User: What surface does this 82-residue minibinder cover on its target, an endonuclease domain-containing protein from Micrococcus?

Target: MRTARAVLERMRVGADSPYETFLRLALVDAGLPEPHLQARPRAEEWDCPEVDLYVAEADVALQYDGESHLTPERQAADARRDAWLLARGCPTLRVNRLDHREGYRRVIGLVRDRLEQTDGPGGP

Starting binder: SEEEEAEREEREARRLFEEAARREGFDEGEIRSVLEYLEDPPARPLPERLFRRILRSGRLGRAFFDFLAAMEARAEAEAAAQ

Predicted starting complex, target first:
């Protein structure tokens, strides 16, 4: 197993994923709070799903848009996870190949906008 | 084959990344450090300064992510062939 299997494992399991590292650093370099990796946004609930990155201050999950849409079962599982979190006020942003190639500008902007809107309970 | 095509595409993406890095003033040691970070297990952590330089250059950043995508595609092709 050359680095191919290691790359797949790092994408799914560890905080050492190159994609996760770049996204984390891009957010921090843009002045946003450090995201939590492989996090459960509602850890007090036993059935809370795990997400790739979580920006607690904005209460937003970030998920890589990979091969998860290749099967109906995987697509359904992703939809359940997103709906579970959304029902609790935590939307999911999908990070795709264009985001990586564009330096995450779209994702940074959306997180920043949400962060400013979630600072107070009486936001617009 | 899909494996052979994925391997060729990875090699080309690596070459393009190396060219972009050299254009951005990376020396051979810095390029080696990035490649060693991508090994399994990583032979070294990538210095945060290098990551920021990659992220801040649109051309180098695109080349780097194309290389990562090609590595992932190769890994998937190899796994599917098992």
């Amino acid at each position: 197993m050359r680095t191919a299997r290691a790359v797949l494992e790092r994408m799914r399991v560890g905080a050492d994923s190159p994609y996760e590292t770049f996204l984390r650093l891009a957010l921090v370099d843009a002045g946003l709070p450090e995201p939590h990796l492989q996090a459960r946004p509602r850890a007090e609930e036993w059935d809370c799903p795990e997400v790739d990155l979580y920006v607690a201050e904005a209460d937003v999950a970030l998920q890589y848009d990979g091969e998860s849409h290749l099967t109906p079962e995987r697509q359904a599982a992703d939809a359940r996870r997103d709906a579970w979190l959304l029902a609790r006020g935590c939307p999911t942003l999908r990070v795709n190949r264009l985001d990586h190639r564009e330096g995450y500008r779209r994702v940074i902007g959306l997180v920043r906008d949400r962060l400013e809107q979630t600072d107070g309970p009486g936001g617009p | 084959s899909e494996e052979e095509e994925a391997e060729r595409e990875e090699r080309e993406a690596r070459r393009l990344f190396e060219e972009a890095a050299r254009r951005e003033g990376f020396d051979e040691g810095e390029i080696r450090s990035v490649l060693e970070y991508l090994e399994d297990p990583p032979a070294r952590p990538l210095p945060e300064r290098l990551f920021r330089r990659i992220l801040r250059s649109g051309r180098l950043g695109r080349a780097f992510f194309d290389f990562l995508a090609a590595m992932e595609a190769r890994a998937e092709a190899e796994a599917a062939a098992q």

Model: A mostly helical face, where the target's Pro18, Tyr19, Phe22 and Leu25 form a hydrophobic patch bordered by charged residues such as Arg10, Asp29 and Arg101. All structures and effects on binding here are computed, not measured. Each variant is compared with the baseline, the best design so far.

User: Does the binder lose or gain affinity with R74K and A79L?

Model: It gains predicted affinity, and both swaps enter the baseline. In binder helix 4, Leu79 rests against the target's Ala4 and Arg5, where alanine had no lasting contact, while Lys74 gives up arginine's faint touch on Ala4. The binder's Glu72 also gains a salt bridge to target Arg97. Leucine's reach may help, but neither swap is tested alone.

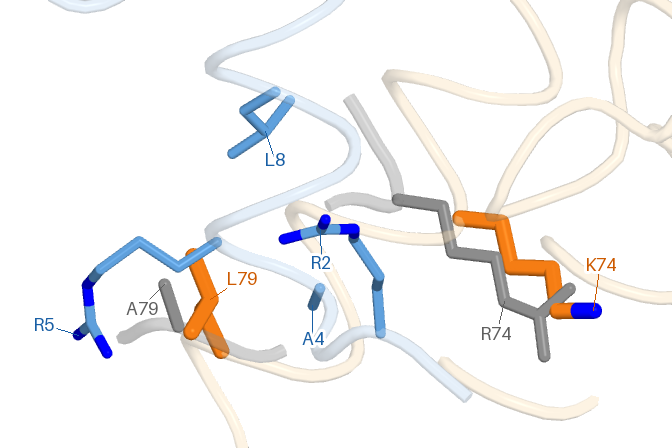
R74K and A79L near target Ala4 and Arg5, with old side chains gray, new ones orange and target residues blue. These views use one predicted model apiece and draw its polar contacts as dashes; the text goes by what most predictions agree on, which may be fewer bonds.

User: Quick question: does Y37A with L79R improve binding?

Model: No, predicted binding is far worse, so the baseline stands. The binder's Tyr37, in helix 2, lay against target Arg10 and Pro18, and Leu79 against Ala4 and Arg5. The variant cannot be placed reliably. Losing the ring or putting a positive charge near Arg5 could each be responsible.

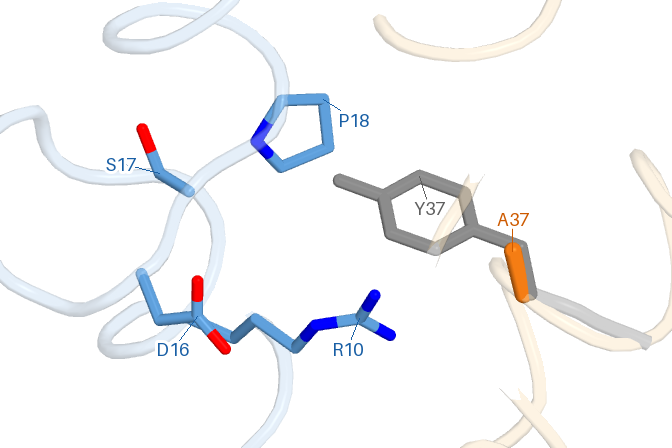
Y37A overlaid on the earlier pose, near target Arg10 and Pro18.

User: Should I expect A69K to boost binding?

Model: No, expect a steep decline. Binder Ala69, in helix 4, just grazes the target's Tyr19 and Arg97. Lysine leaves no dependable pose, perhaps because a long, positive side chain fits poorly beside that arginine. Alanine stays.

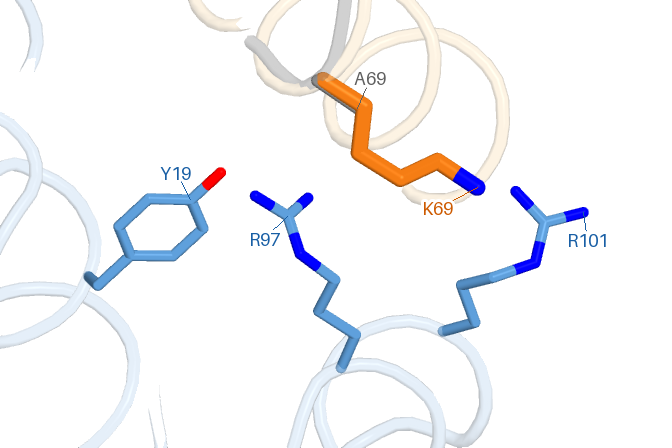
A69K overlaid on the earlier pose, near target Tyr19, Arg97 and Arg101.

User: Would L55A with L79Y make the binder better?

Model: Probably not; it looks far worse, and neither is kept. Binder Leu55, in helix 3, covered target Phe22, Leu25 and Ala26, and the variant's placement is uncertain. Alanine might leave a hydrophobic gap, though the bulky tyrosine replacing Leu79 by target Ala4 and Arg5 may contribute.

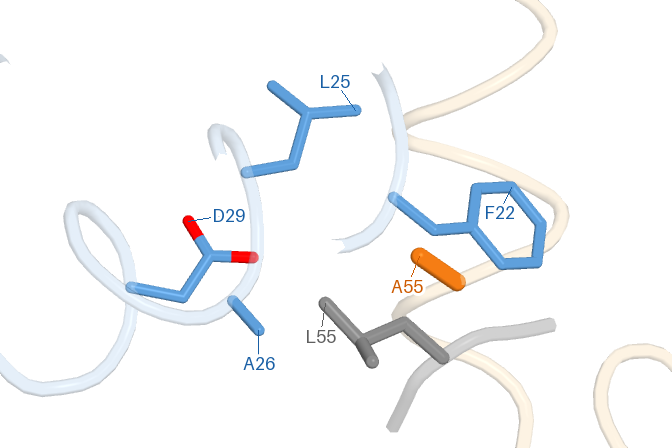
L55A beside target Phe22, Leu25 and Ala26.

User: What is the effect of G61R on binding?

Model: Positive, and strongly so in the prediction. Glycine made no lasting contact from helix 4. The binder's new Arg61 hydrogen-bonds to the backbone of target Arg101 and lies along Arg101, Glu102 and Gly103. That grip apparently outweighs the like charge of target Arg105 nearby. G61R joins the baseline.

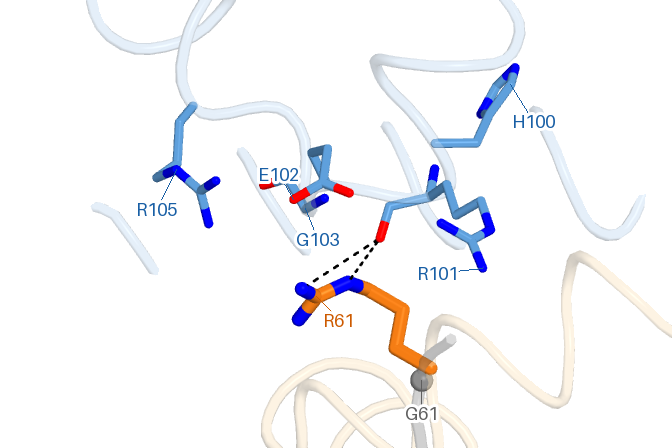
G61R beside target Arg101, Glu102, Gly103 and Arg105.

User: Does L38Y weaken or strengthen the association?

Model: It is predicted to do neither, so leucine stays. Binder Leu38, in helix 2, only brushed target Arg2 and Arg10, whereas tyrosine settles against Met11 and Pro18. However, its binder neighbor Tyr37 loses contact with Pro18 and a hydrogen bond to Arg10, so gains and losses may cancel.

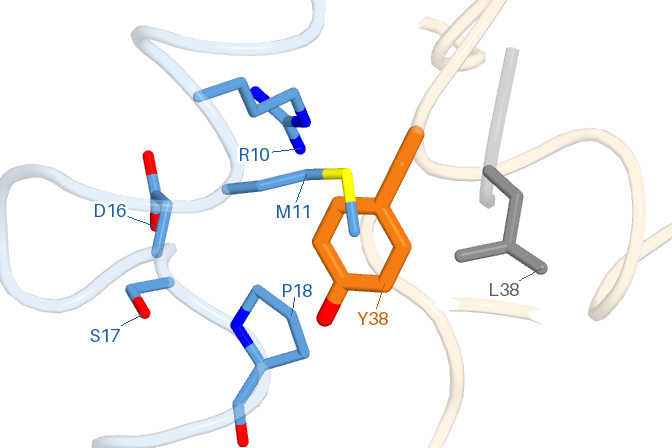
L38Y beside target Arg10, Met11 and Pro18.

User: Does the I54L variant lose or gain affinity?

Model: It loses a great deal of predicted affinity and is dropped. Binder Ile54, in helix 3, presses on target Phe22, and leucine yields no trustworthy pose. Both are hydrophobic and equal in size, which suggests that branching matters here.

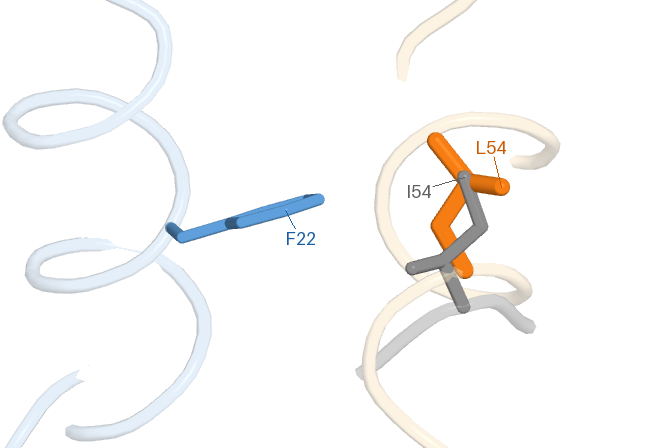
I54L overlaid on the earlier pose, near target Phe22.

User: Does R61A make it bind better?

Model: No, modelled binding is far worse, with no reliable pose, so the binder keeps Arg61. Alanine cannot reproduce its hydrogen bond or its reach along target Arg101 to Gly103. That is probably only part of the reason, since the earlier glycine design held a pose without either.

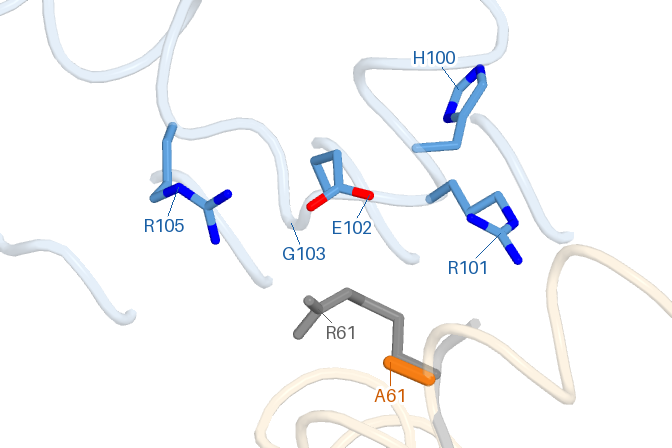
R61A overlaid on the earlier pose, near target Arg101, Glu102 and Gly103.

User: Should I expect a boost from F64R with A75E?

Model: No, expect a large decline; neither carries forward. In binder helix 4, Phe64 met target Phe22, and Ala75 nestled among Ala4, Val7 and Leu8. The variant has no convincing placement. Both swaps bring charge to hydrophobic spots, so either could be at fault.

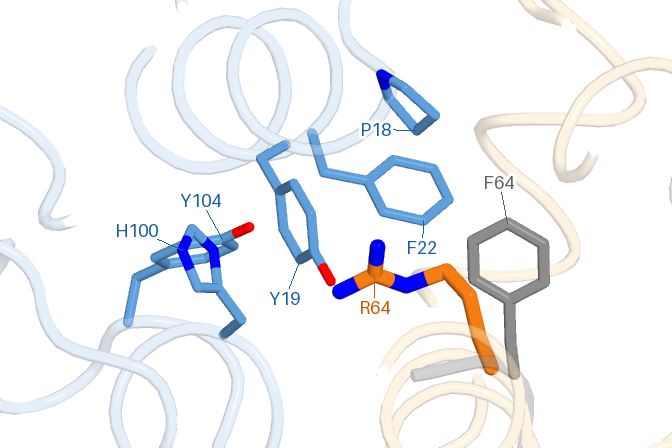
F64R overlaid on the earlier pose, near target Pro18, Tyr19 and Phe22.

User: Would F51E make the binder better?

Model: Probably, yes, and it becomes the baseline. Binder Phe51, in helix 3, touched target Thr21, Phe22 and Leu25. Glutamate retains the last two and adds no salt bridge, so the contacts do not explain the predicted gain.

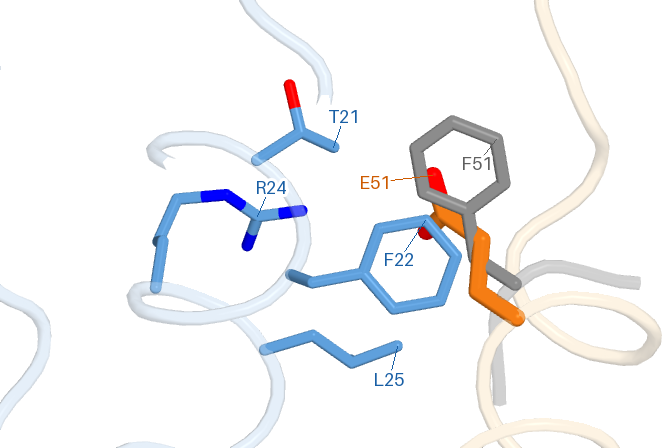
F51E beside target Thr21, Phe22, Arg24 and Leu25.

User: Briefly, how does L55F affect binding?

Model: Very negatively, by prediction, so leucine remains. Phenylalanine keeps the contacts with target Phe22, Leu25, Ala26 and Tyr104 and adds Gly103. But binder Arg52 loses its packing against target Asp29, as does Arg61 against Glu102. The larger ring may push its neighbors out of position.

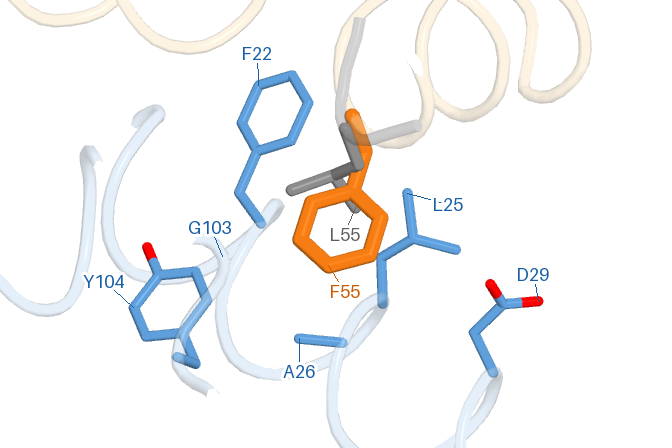
L55F beside target Phe22, Leu25, Ala26 and Tyr104.

User: Does E48W weaken or strengthen the association?

Model: It greatly weakens the predicted association and is discarded. Binder Glu48, in helix 3, only skims target Arg24 and Leu25, and tryptophan leaves the pose unresolved. Such light contacts offer little explanation, though added bulk or lost negative charge might matter.

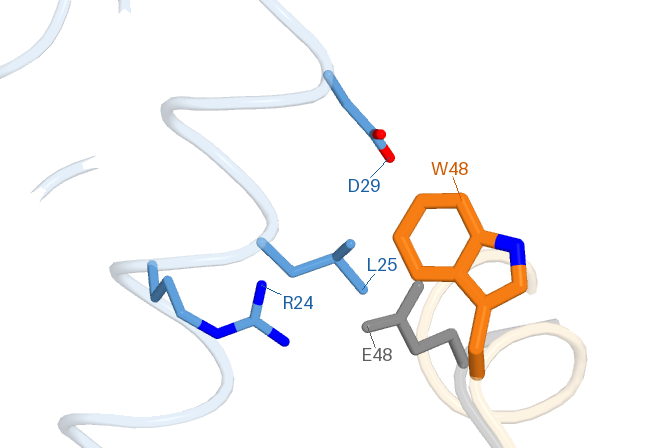
E48W overlaid on the earlier pose, near target Arg24 and Leu25.

User: Is affinity lost or gained with D66Y?

Model: A loss is predicted. Binder Asp66, in helix 4, forms a salt bridge with target Arg101, while tyrosine finds no stable partner. Losing that charge pair is the likely cost, and aspartate stays.

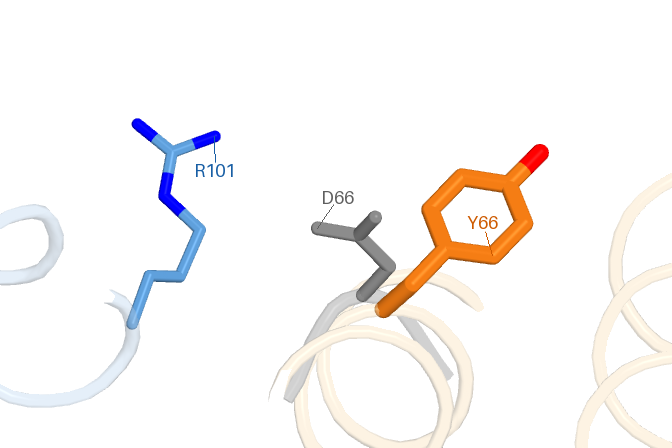
D66Y beside target Arg101.

User: Does L38R help it bind?

Model: No, computed binding is worse, so the baseline holds. Arginine touches target Pro18, as leucine does in this baseline, but binder Tyr37 loses its own Pro18 contact. That also happened with L38Y at no net cost, so the added charge on an arginine-rich face may be the difference.

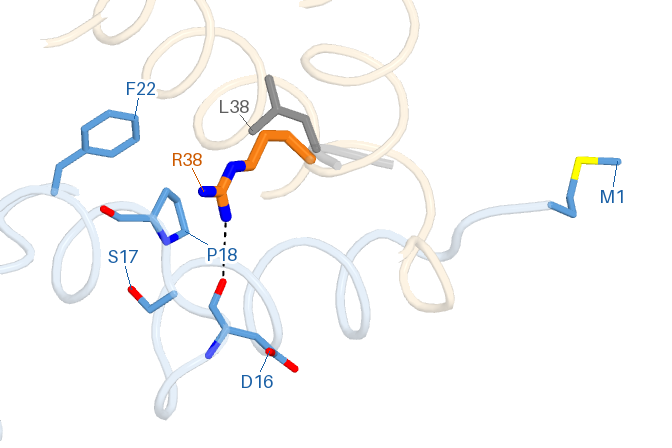
L38R beside target Asp16, Ser17 and Pro18.

User: Should I expect R61M to boost binding?

Model: No, expect a sharp drop, and the binder retains Arg61. Methionine gives no credible pose. It is long, but its side chain cannot donate a hydrogen bond to the backbone of target Arg101, suggesting that length alone is insufficient.

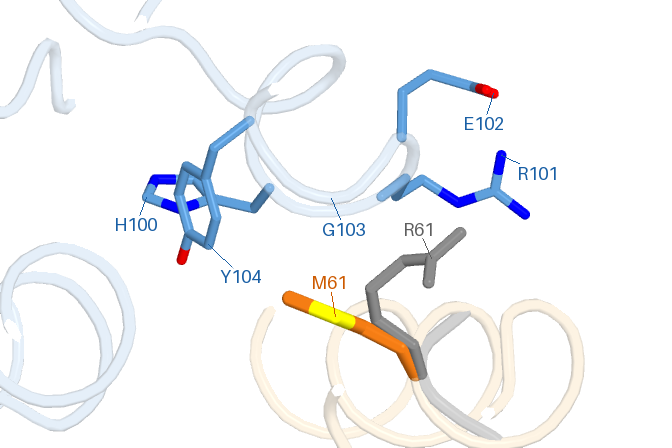
R61M overlaid on the earlier pose, near target Arg101, Glu102 and Gly103.

User: Would E76T be an improvement?

Model: Probably not; it looks about unchanged, so glutamate stays. Binder Glu76, in helix 4, touches target Leu8 and hydrogen-bonds to His69, while threonine merely grazes Leu8. That bond seems to add little, perhaps because water competes for it.

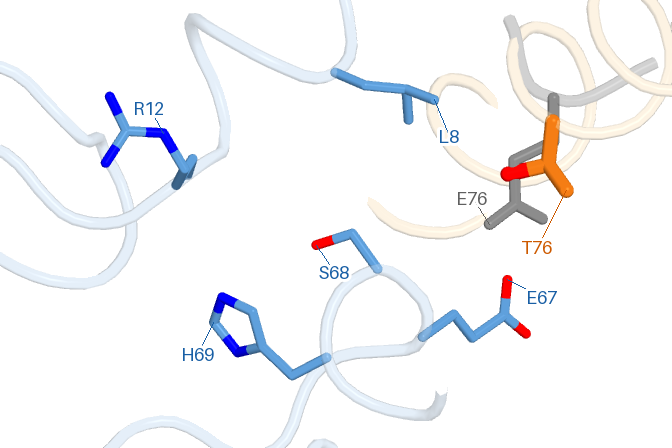
E76T beside target Leu8 and His69.

User: Which design is best overall, and what does this target want?

Model: The design carrying F51E, G61R, R74K and A79L, which is predicted to bind far better than the start, with a confidently modelled interface.

Final binder: SEEEEAEREEREARRLFEEAARREGFDEGEIRSVLEYLEDPPARPLPERLERRILRSGRLRRAFFDFLAAMEAKAEAELAAQ

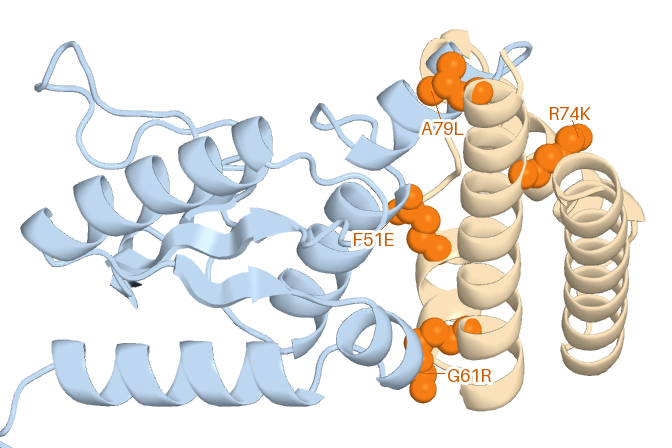
The final complex, with the target pale blue, the binder pale orange and the side chains changed from the start as orange spheres.

The predictions favor a closely fitted hydrophobic center: binder Ile54, Leu55, Phe64 and Phe65 around target Phe22, with Tyr37, Leu38 and Leu68 on Pro18. Around it, they favor binder Arg61 reaching the backbone of target Arg101, Asp66 pairing with that residue's charge, and glutamate over phenylalanine at 51. Binder Ala75 and Leu79 cover the area around target Ala4, though neither is tested alone.

They disfavor reshaping the binder's Ile54, enlarging Leu55, adding positive charge at 38 or 69, and trading the acids at 48 or 66 for aromatic rings.